# Mutating a minibinder against a Glaciimonas thioredoxin

A tryptophan sits in a loop just ahead of the paired cysteines of this Glaciimonas thioredoxin, offering a binder a broad, flat ring to lean on. Thioredoxins use those cysteines to reduce disulfides in other proteins. The binder was a 73-residue miniprotein, and a script chose its mutations. Every structure and outcome here came from prediction, and no binding was measured.

Target sequence: MSALPDLKADAVADFTSNTSGFSLIDFWAPWCGPCIAQTPTLDTLSSEFKGQVRMAKVNIDDAAELAQTHGIRGVPTLILFEDGKPVSQKVGLQSKSSLHAWLTDAVSQH

Starting binder: GVKVIPYSKELSDEEARERARRLARRMRKFLSAFGEVEEISVAQKEEELPEGFVDIYWYRDENGDFLVYIRVN

Here is the predicted structure of the unmutated complex.
């Protein structure tokens, strides 16, 4: 079981907007092999960035309209939000080191 | 409609098309938001793939078709 909570499409706005700071949403699908392969990396990063970046995931099978709203053109797509606003994204399978650097750079801007 | 476009460096067109059919069936809930799959056409060269393509990439083209590019192995 992943450490990241599964959000329904209608919960994403509250998740990203009801906190000051950073949130990461993993847009994924069960038919997406690379998405499944990235889950352990995100579980590890969730622990390492606890208190700095809140993380959750959204299954696009149940969220096609939300995926379109965010301009998502493929999975996996990770979108980083700061204070409820999307500020950066990564498309495709990413290494732990790439994601760690990405999140470190984002949070260190304070 | 939906057009599915598999690409592989290693599989024959027939194998790539079959892999694409199986994946499209698994993606049916997602794809149904955009239409029915009307065509599966294997891309022959990497230059036919959209910029930024990694494993799966979709968009609606200027003709109104929903295109889904899929890398298969």
């Amino acid at each position: 079981m992943s450490a990241l909570p599964d959000l329904k499409a209608d919960a994403v706005a509250d998740f990203t907007s009801n906190t000051s700071g950073f949130s990461l949403i993993d847009f994924w699908a069960p038919w997406c092999g690379p998405c499944i392969a990235q889950t352990p990396t995100l579980d590890t990063l969730s622990s390492e960035f606890k208190g700095q970046v809140r993380m959750a995931k959204v299954n696009i099978d149940d969220a096609a309209e939300l995926a379109q709203t965010h301009g998502i053109r493929g999975v996996p797509t990770l979108i980083l939000f700061e204070d409820g606003k999307p500020v950066s994204q990564k498309v495709g399978l990413q290494s732990k080191s790439s994601l760690h650097a990405w999140l470190t750079d984002a949070v260190s801007q304070h | 409609g939906v057009k599915v476009i598999p690409y592989s460096k290693e599989l024959s067109d027939e194998e790539a098309r079959e892999r694409a059919r199986r994946l499209a069936r698994r993606m049916r809930k997602f794809l149904s938001a955009f239409g029915e799959v009307e065509e599966i056409s294997v891309a022959q060269k990497e230059e036919e793939l959209p910029e930024g393509f990694v494993d799966i990439y979709w968009y609606r083209d200027e003709n109104g078709d929903f295109l889904v590019y899929i890398r298969v192995n």

The binder began with its first helix lying across the target's Trp31 and reaching toward Asp62 and Gln68. Its third strand ran along the target loop from Ile72 to Val75. Each mutant was built on, and compared with, the best design so far, called the template. All mutated residues belong to the binder.

## Phenylalanine 30 to leucine, valine 54 to serine, tyrosine 59 to lysine

Phe30, on the first helix, rested against the target's Trp31, Ile60 and Ala64. Tyr59, on the third strand, lay against target Arg73, while Val54, in a loop, had no steady partner. The mutant was predicted to weaken binding, so the starting design remained the template.

Leu30 kept the same partners, Ser54 grazed target Gly92 and Leu93, and the binder's Leu23 settled against Trp31, but Lys59 lost Arg73. Removing two aromatic rings may have cost packing, with a lysine also poorly suited to a positively charged neighbor.

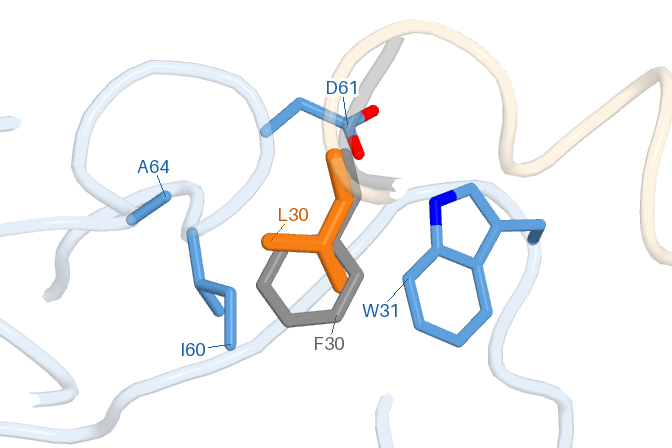
Phenylalanine 30 to leucine beside target Trp31, Ile60, Asp61 and Ala64, with the old side chain gray, the new one orange and the target blue. Only one of the repeated predictions is pictured each time, with dashes for its possible hydrogen bonds; the text counts only contacts that most of the models share.

## Phenylalanine 30 to glutamine, isoleucine 56 to valine, tryptophan 58 to glutamate

Like Phe30, the third strand's Ile56 touched target Trp31. Trp58 reached Trp31, Ile60 and the stretch from Ile72 to Val75, hydrogen bonding to the Ile72 backbone and pairing main chains with Arg73. These mutations were expected to hurt badly, and no reliable complex emerged. Two polar side chains probably could not replace rings on such a greasy surface.

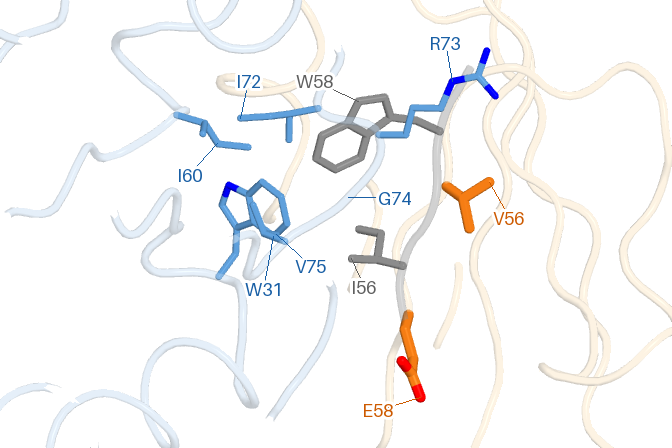
Tryptophan 58 to glutamate and isoleucine 56 to valine, overlaid on the template's pose near target Trp31, Ile60 and Arg73.

## Leucine 23 to isoleucine, arginine 26 to lysine, phenylalanine 66 to glycine

On the helix, Leu23 brushed target Trp31 and Arg26 lay against it. Phe66, in the fourth strand, made no lasting target contact. Binding was predicted to weaken sharply, with the binder's placement left uncertain. Lysine lacks arginine's flat guanidinium group, and a glycine in a strand may have unsettled the fold itself.

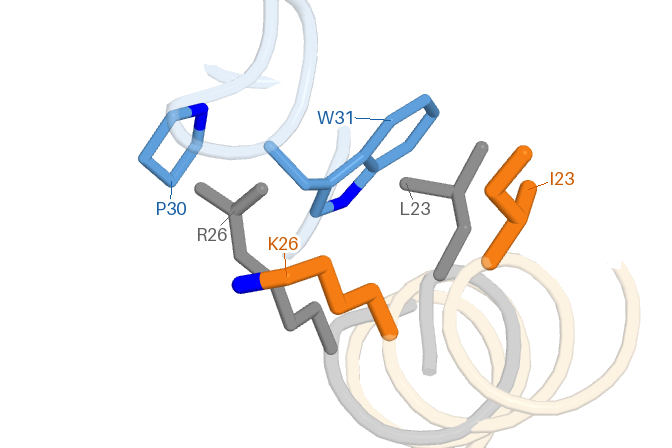
Arginine 26 to lysine and leucine 23 to isoleucine, placed on the template's pose beside target Pro30 and Trp31.

## Valine 54 to histidine, isoleucine 56 to threonine

Val54 had no regular contact with the target, and Ile56 leaned on its Trp31. This pair was predicted to strengthen binding, and the mutant became the template.

His54 lay against target Val91 and Gly92 and hydrogen bonded to the Val91 backbone. Thr56 gave up Trp31 for a hydrogen bond to the backbone of target Val75. Both apparently found main-chain groups that hydrocarbon side chains could not satisfy, though their separate shares were unknown.

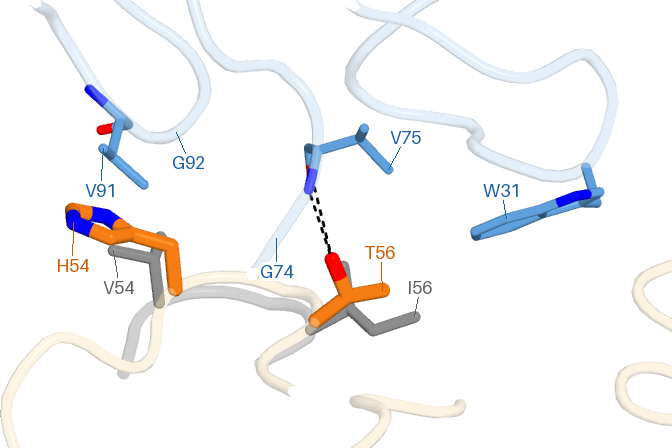
Isoleucine 56 to threonine and valine 54 to histidine, with target Trp31, Val75, Val91 and Gly92.

## Arginine 26 to phenylalanine, tryptophan 58 to tyrosine

Arg26 rested on target Trp31, while Trp58 now covered Ile60 and the Ile72 to Val75 loop, with both hydrogen bonds intact. The exchange was expected to hurt severely and gave no dependable docking. Aromatic character alone seemed insufficient: tyrosine lacks the indole's breadth and ring NH, and phenylalanine lacks arginine's charge and flexibility.

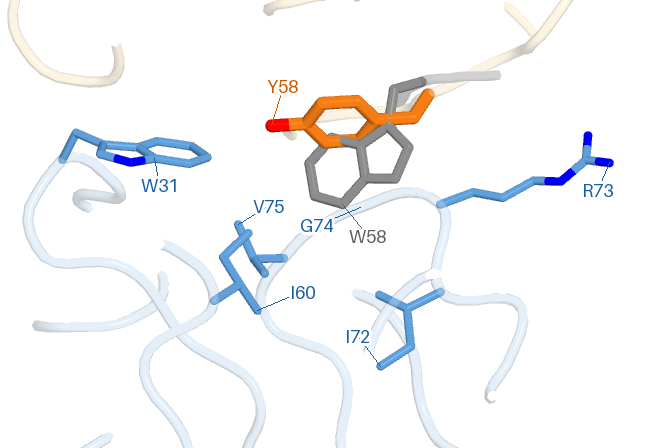
Tryptophan 58 to tyrosine, superimposed on the template's pose among target Trp31, Ile60, Ile72 and Arg73.

## Methionine 27 to leucine, phenylalanine 30 to leucine, phenylalanine 34 to arginine

These residues lined one face of the helix, with Met27 on target Trp31, Phe30 on Trp31, Ile60 and Ala64, and Phe34 on Ala64 and Gln68. A large weakening of binding was predicted, and the complex could not be placed with confidence. Reshaping this nonpolar face while adding a charge probably spoiled its fit.

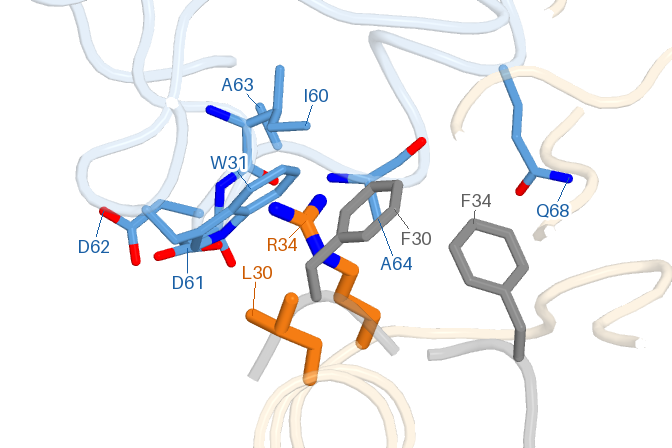
Phenylalanine 30 to leucine and phenylalanine 34 to arginine, laid onto the template's pose near target Trp31, Ile60, Ala64 and Gln68.

## Phenylalanine 30 to alanine, tryptophan 58 to asparagine

Phe30 and Trp58 converged on the target's Ile60, one from the helix and one from the strand. Replacing both was expected to hurt greatly, and no trustworthy arrangement was found. The small replacements presumably left much of the hydrophobic patch uncovered.

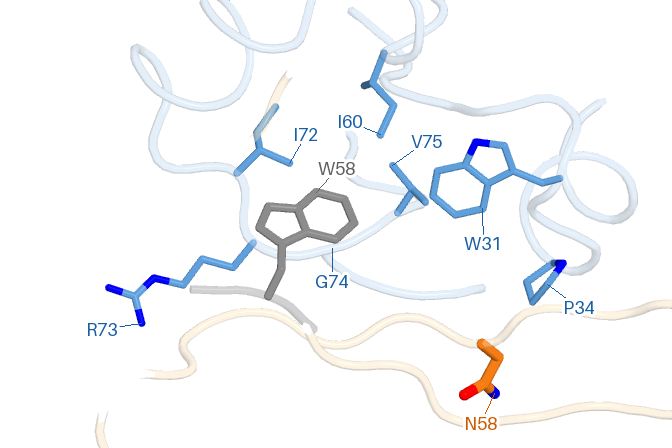
Tryptophan 58 to asparagine, set on the template's pose with target Trp31, Ile60, Arg73 and Val75.

## Methionine 27 to phenylalanine, lysine 29 to glutamate

Met27 touched target Trp31. Lys29, on the same helix, lay along target Asp61 and formed a salt bridge with Asp62. The mutant was predicted to weaken binding markedly and had no well-defined position. A glutamate facing two aspartates would likely be repelled, and the rigid ring at 27 may also have crowded Trp31.

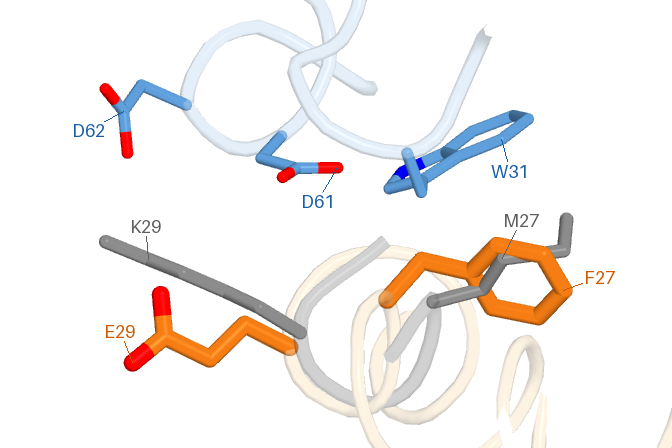
Lysine 29 to glutamate and methionine 27 to phenylalanine, with target Trp31, Asp61 and Asp62.

## Arginine 26 to asparagine, phenylalanine 30 to leucine, tyrosine 57 to phenylalanine

Arg26 and Phe30 shared target Trp31, while Tyr57, on the third strand, both lay against and hydrogen bonded to target Arg73. Together the mutations were expected to hurt a great deal.

Asn26 only skimmed Trp31 and Asp61, and Phe57 stayed against Arg73 without the hydrogen bond. Leu30 again kept its partners. Since the earlier leucine mutant that docked had suffered less, the losses at 26 and 57 probably contributed.

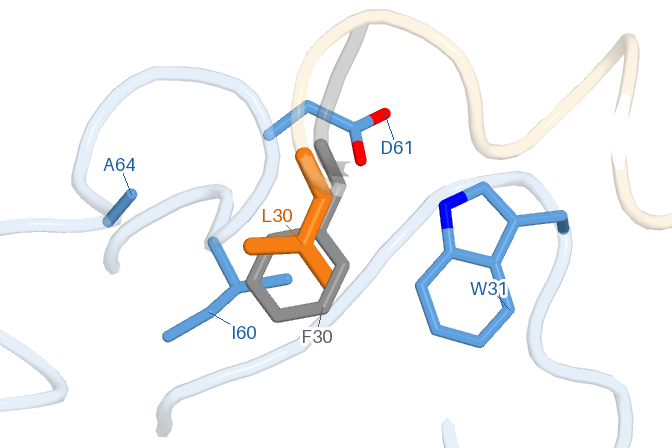
Phenylalanine 30 to leucine, shown against target Trp31, Ile60, Asp61 and Ala64.

## Valine 2 to isoleucine, alanine 20 to glycine

Neither Val2, in the first strand, nor Ala20, in the helix, touched the target consistently. The mutations were predicted to strengthen binding, and both were carried forward. The new residues made no steady target contact either, so the interface offered no direct explanation.

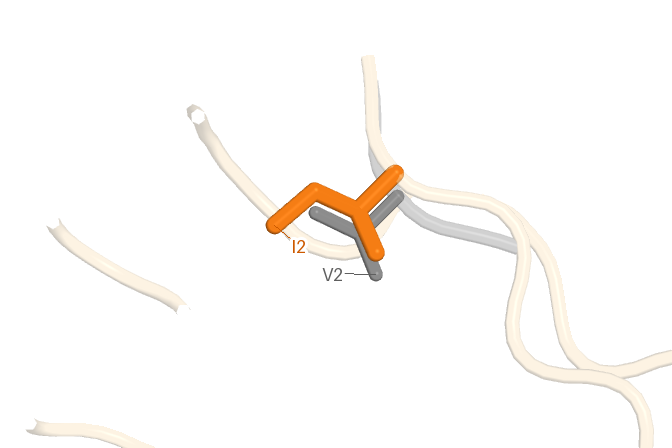
Valine 2 to isoleucine, with no target residue close enough to draw.

## Proline 6 to alanine, serine 32 to alanine, tyrosine 69 to tryptophan

Pro6 in the first strand, Ser32 in the helix and Tyr69 in the fourth strand all lacked a steady target partner. This trio was expected to help, and it joined the template.

None of the replacements gained a lasting contact. Alanine suits a helix better than serine and restores a backbone NH that proline lacks, so a steadier fold was one possible reason.

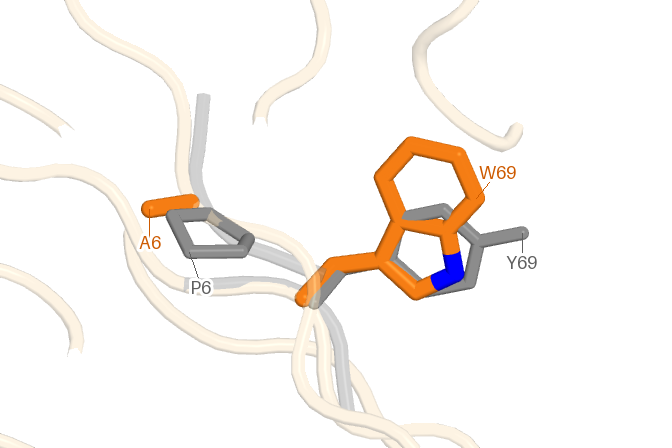
Proline 6 to alanine and tyrosine 69 to tryptophan, with no target residue within drawing range.

## Arginine 26 to alanine, phenylalanine 34 to leucine

In this template Arg26 hydrogen bonded to the backbone of target Pro30 as well as resting on Trp31. Phe34 covered target Ala64 and Gln68. The prediction was for much weaker binding. Ala26 lost the hydrogen bond and hardly reached Trp31, and Leu34 only brushed its partners, suggesting that both ends of the helix's contact face had loosened.

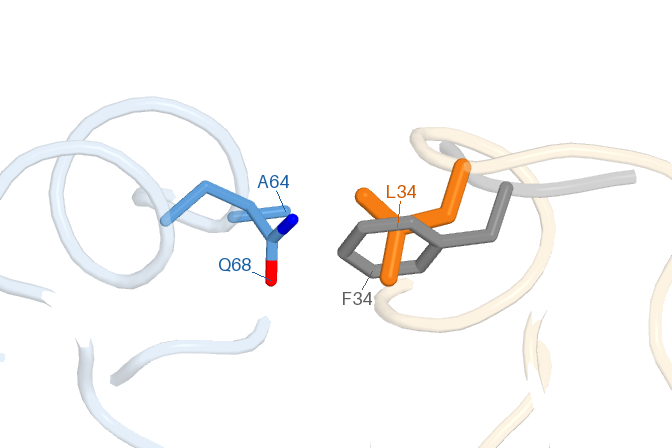
Phenylalanine 34 to leucine beside target Ala64 and Gln68.

## Leucine 23 to alanine, lysine 29 to alanine

Leu23 made glancing contact with target Trp31, and Lys29 engaged target Asp61 and Asp62. Trimming both was expected to hurt substantially. Ala23 lost Trp31, while Ala29 still touched Asp61 but could form no salt bridge. The missing charge was a plausible cause, although Leu23 may also have supported the binder's own packing.

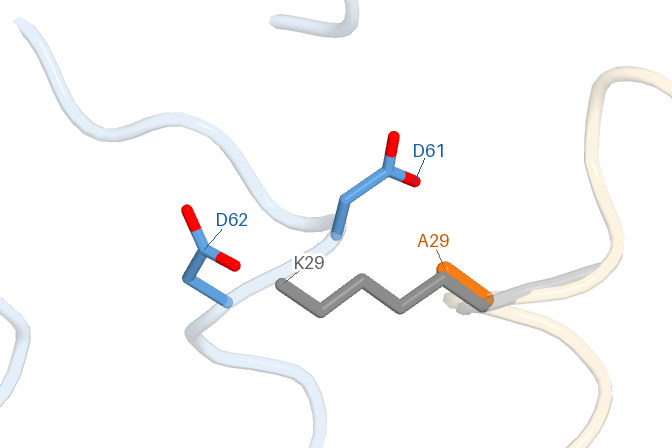
Lysine 29 to alanine next to target Asp61 and Asp62.

## Phenylalanine 30 to valine, tyrosine 57 to glutamine

Phe30 now touched target Asp61 along with Trp31, Ile60 and Ala64, and Tyr57 held target Arg73. Binding was predicted to weaken steeply, and no convincing complex formed. Valine is short and a poor helix former, and glutamine offers arginine no ring, so both the helix and the strand may have lost their grip.

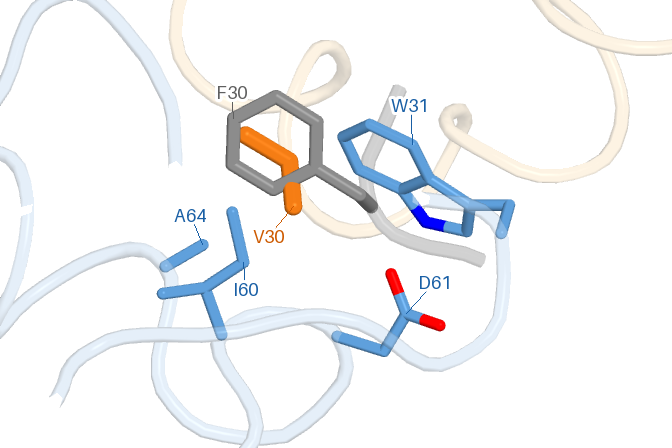
Phenylalanine 30 to valine, with target Trp31, Ile60, Asp61 and Ala64.

## Arginine 26 to glutamine, phenylalanine 30 to alanine

Arg26 spanned target Pro30 and Trp31, a helical turn from where Phe30 met Trp31, Ile60, Asp61 and Ala64. This mutant was expected to hurt considerably.

Gln26 lay on Trp31 and made a main-chain hydrogen bond with it, but Ala30 retained only Ile60. Although the binder's Leu23 closed on Trp31, its Phe34 lost target Ala64 and its Trp58 lost target Val75. The interface seemed to have shifted around the missing ring.

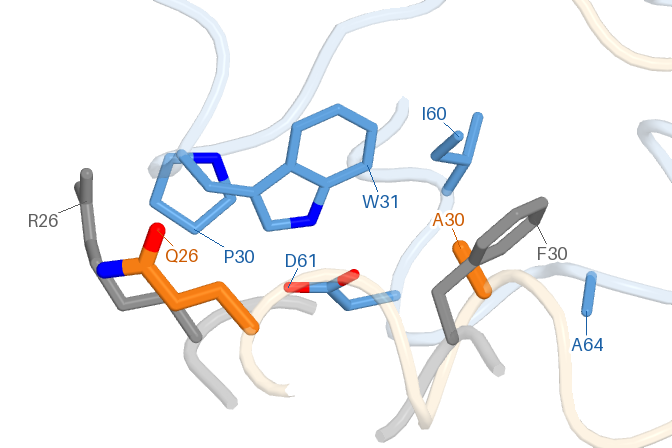
Phenylalanine 30 to alanine and arginine 26 to glutamine, among target Pro30, Trp31, Ile60 and Ala64.

## Lysine 29 to asparagine, threonine 56 to methionine

Lys29 paired with target Asp62 and lay along Asp61, while Thr56 hydrogen bonded to the backbone of target Val75. The two mutations were predicted to weaken binding greatly.

Asn29 scarcely touched Asp61, and the binder's Phe30 lost that residue. Met56 rested on target Trp31, as the original isoleucine had. That packing apparently could not repay a salt bridge and a hydrogen bond.

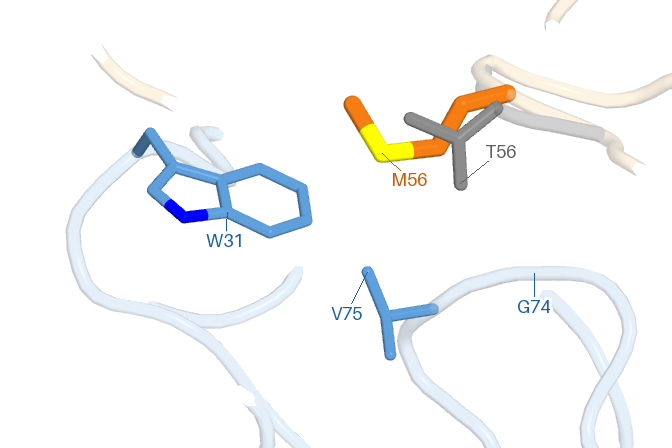
Threonine 56 to methionine near target Trp31, Gly74 and Val75.

## Methionine 27 to tyrosine, tyrosine 57 to arginine

Met27 leaned on target Trp31, and Tyr57 on target Arg73 with its hydrogen bond. The pair was expected to hurt heavily and left the docking unresolved. Arg57 would have set like charges side by side, and tyrosine may have fitted less well than a pliable methionine.

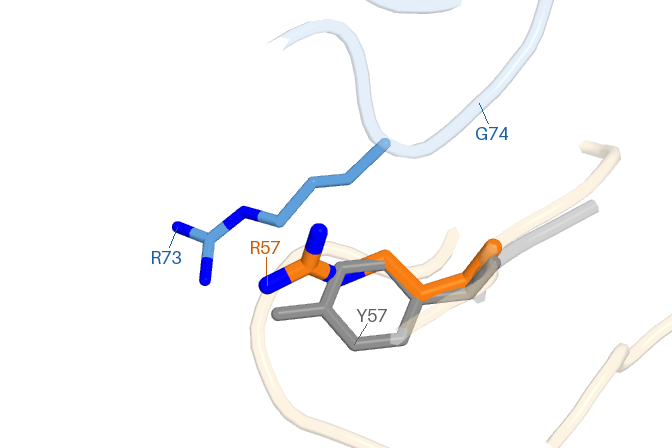
Tyrosine 57 to arginine, with target Arg73 and Gly74.

## Lysine 9 to glutamate, histidine 54 to glutamine

Lys9 sat in a loop without a steady target contact. His54 still lay against target Val91 and Gly92, though now without its hydrogen bond. Here the mutations were predicted to weaken binding.

Gln54 hydrogen bonded to the Val91 backbone but lost the packing. The ring's surface may have been worth more than that bond, although the charge reversal at 9 could have played a part.

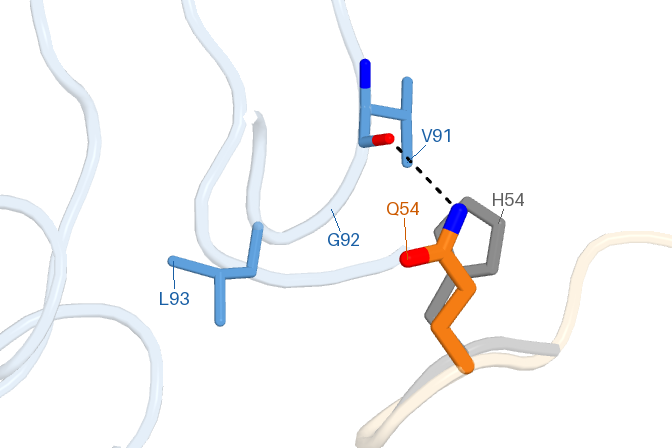
Histidine 54 to glutamine beside target Val91, Gly92 and Leu93.

## Arginine 26 to glycine, tyrosine 59 to phenylalanine

Arg26 held target Pro30 and Trp31, whereas Tyr59 by now only grazed target Arg73. These changes were expected to hurt by a wide margin.

Gly26 had just a main-chain hydrogen bond with Trp31, and Phe59 lay against target Pro34 instead. The binder's Phe30 lost Trp31, and its His54 lost target Val91. Removing the arginine and loosening the helix may have let the whole binder slip.

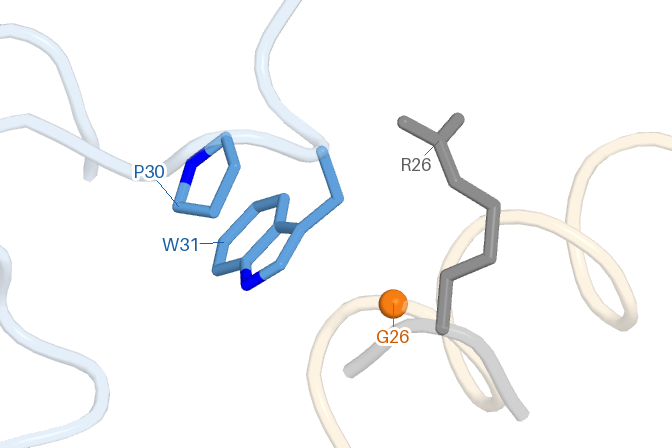
Arginine 26 to glycine next to target Pro30 and Trp31.

## The final design

The best design combined valine 54 to histidine and isoleucine 56 to threonine with five mutations that made no steady target contact: valine 2 to isoleucine, proline 6 to alanine, alanine 20 to glycine, serine 32 to alanine and tyrosine 69 to tryptophan. It was predicted to bind far more strongly than the start, through a confidently modelled interface in which the binder's Asp55 also rested on target Pro34.

Final binder: GIKVIAYSKELSDEEARERGRRLARRMRKFLAAFGEVEEISVAQKEEELPEGFHDTYWYRDENGDFLVWIRVN

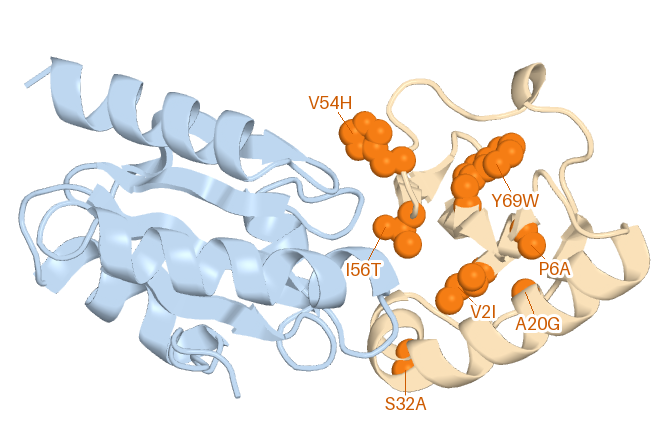
The whole final complex, with the target pale blue, the binder pale orange and side chains that differ from the start as orange spheres.

## What this thioredoxin wanted

The predictions favored enclosing the target's Trp31 with the binder's Arg26, Met27, Phe30 and Trp58. Large rings at 30, 34 and 58 covered the surface running from target Ile60 through Ala64 to Gln68 and the Ile72 loop. A positive side chain at 29 suited target Asp62, and a tyrosine at 57 gave target Arg73 both a ring and a hydrogen bond.

They also favored engaging exposed target backbone: Pro30 with Arg26, Ile72 and Arg73 with Trp58, and Val75 with a small hydroxyl side chain at 56. A histidine ring at 54 extended the contact to target Val91 and Gly92.

The predictions argued against shrinking the aromatic anchors or making them polar, replacing Arg26 or Met27, removing the charge at 29, and placing positive side chains beside target Arg73. Because mutations always came in groups, these preferences remained inferences, best supported where several different replacements pointed the same way.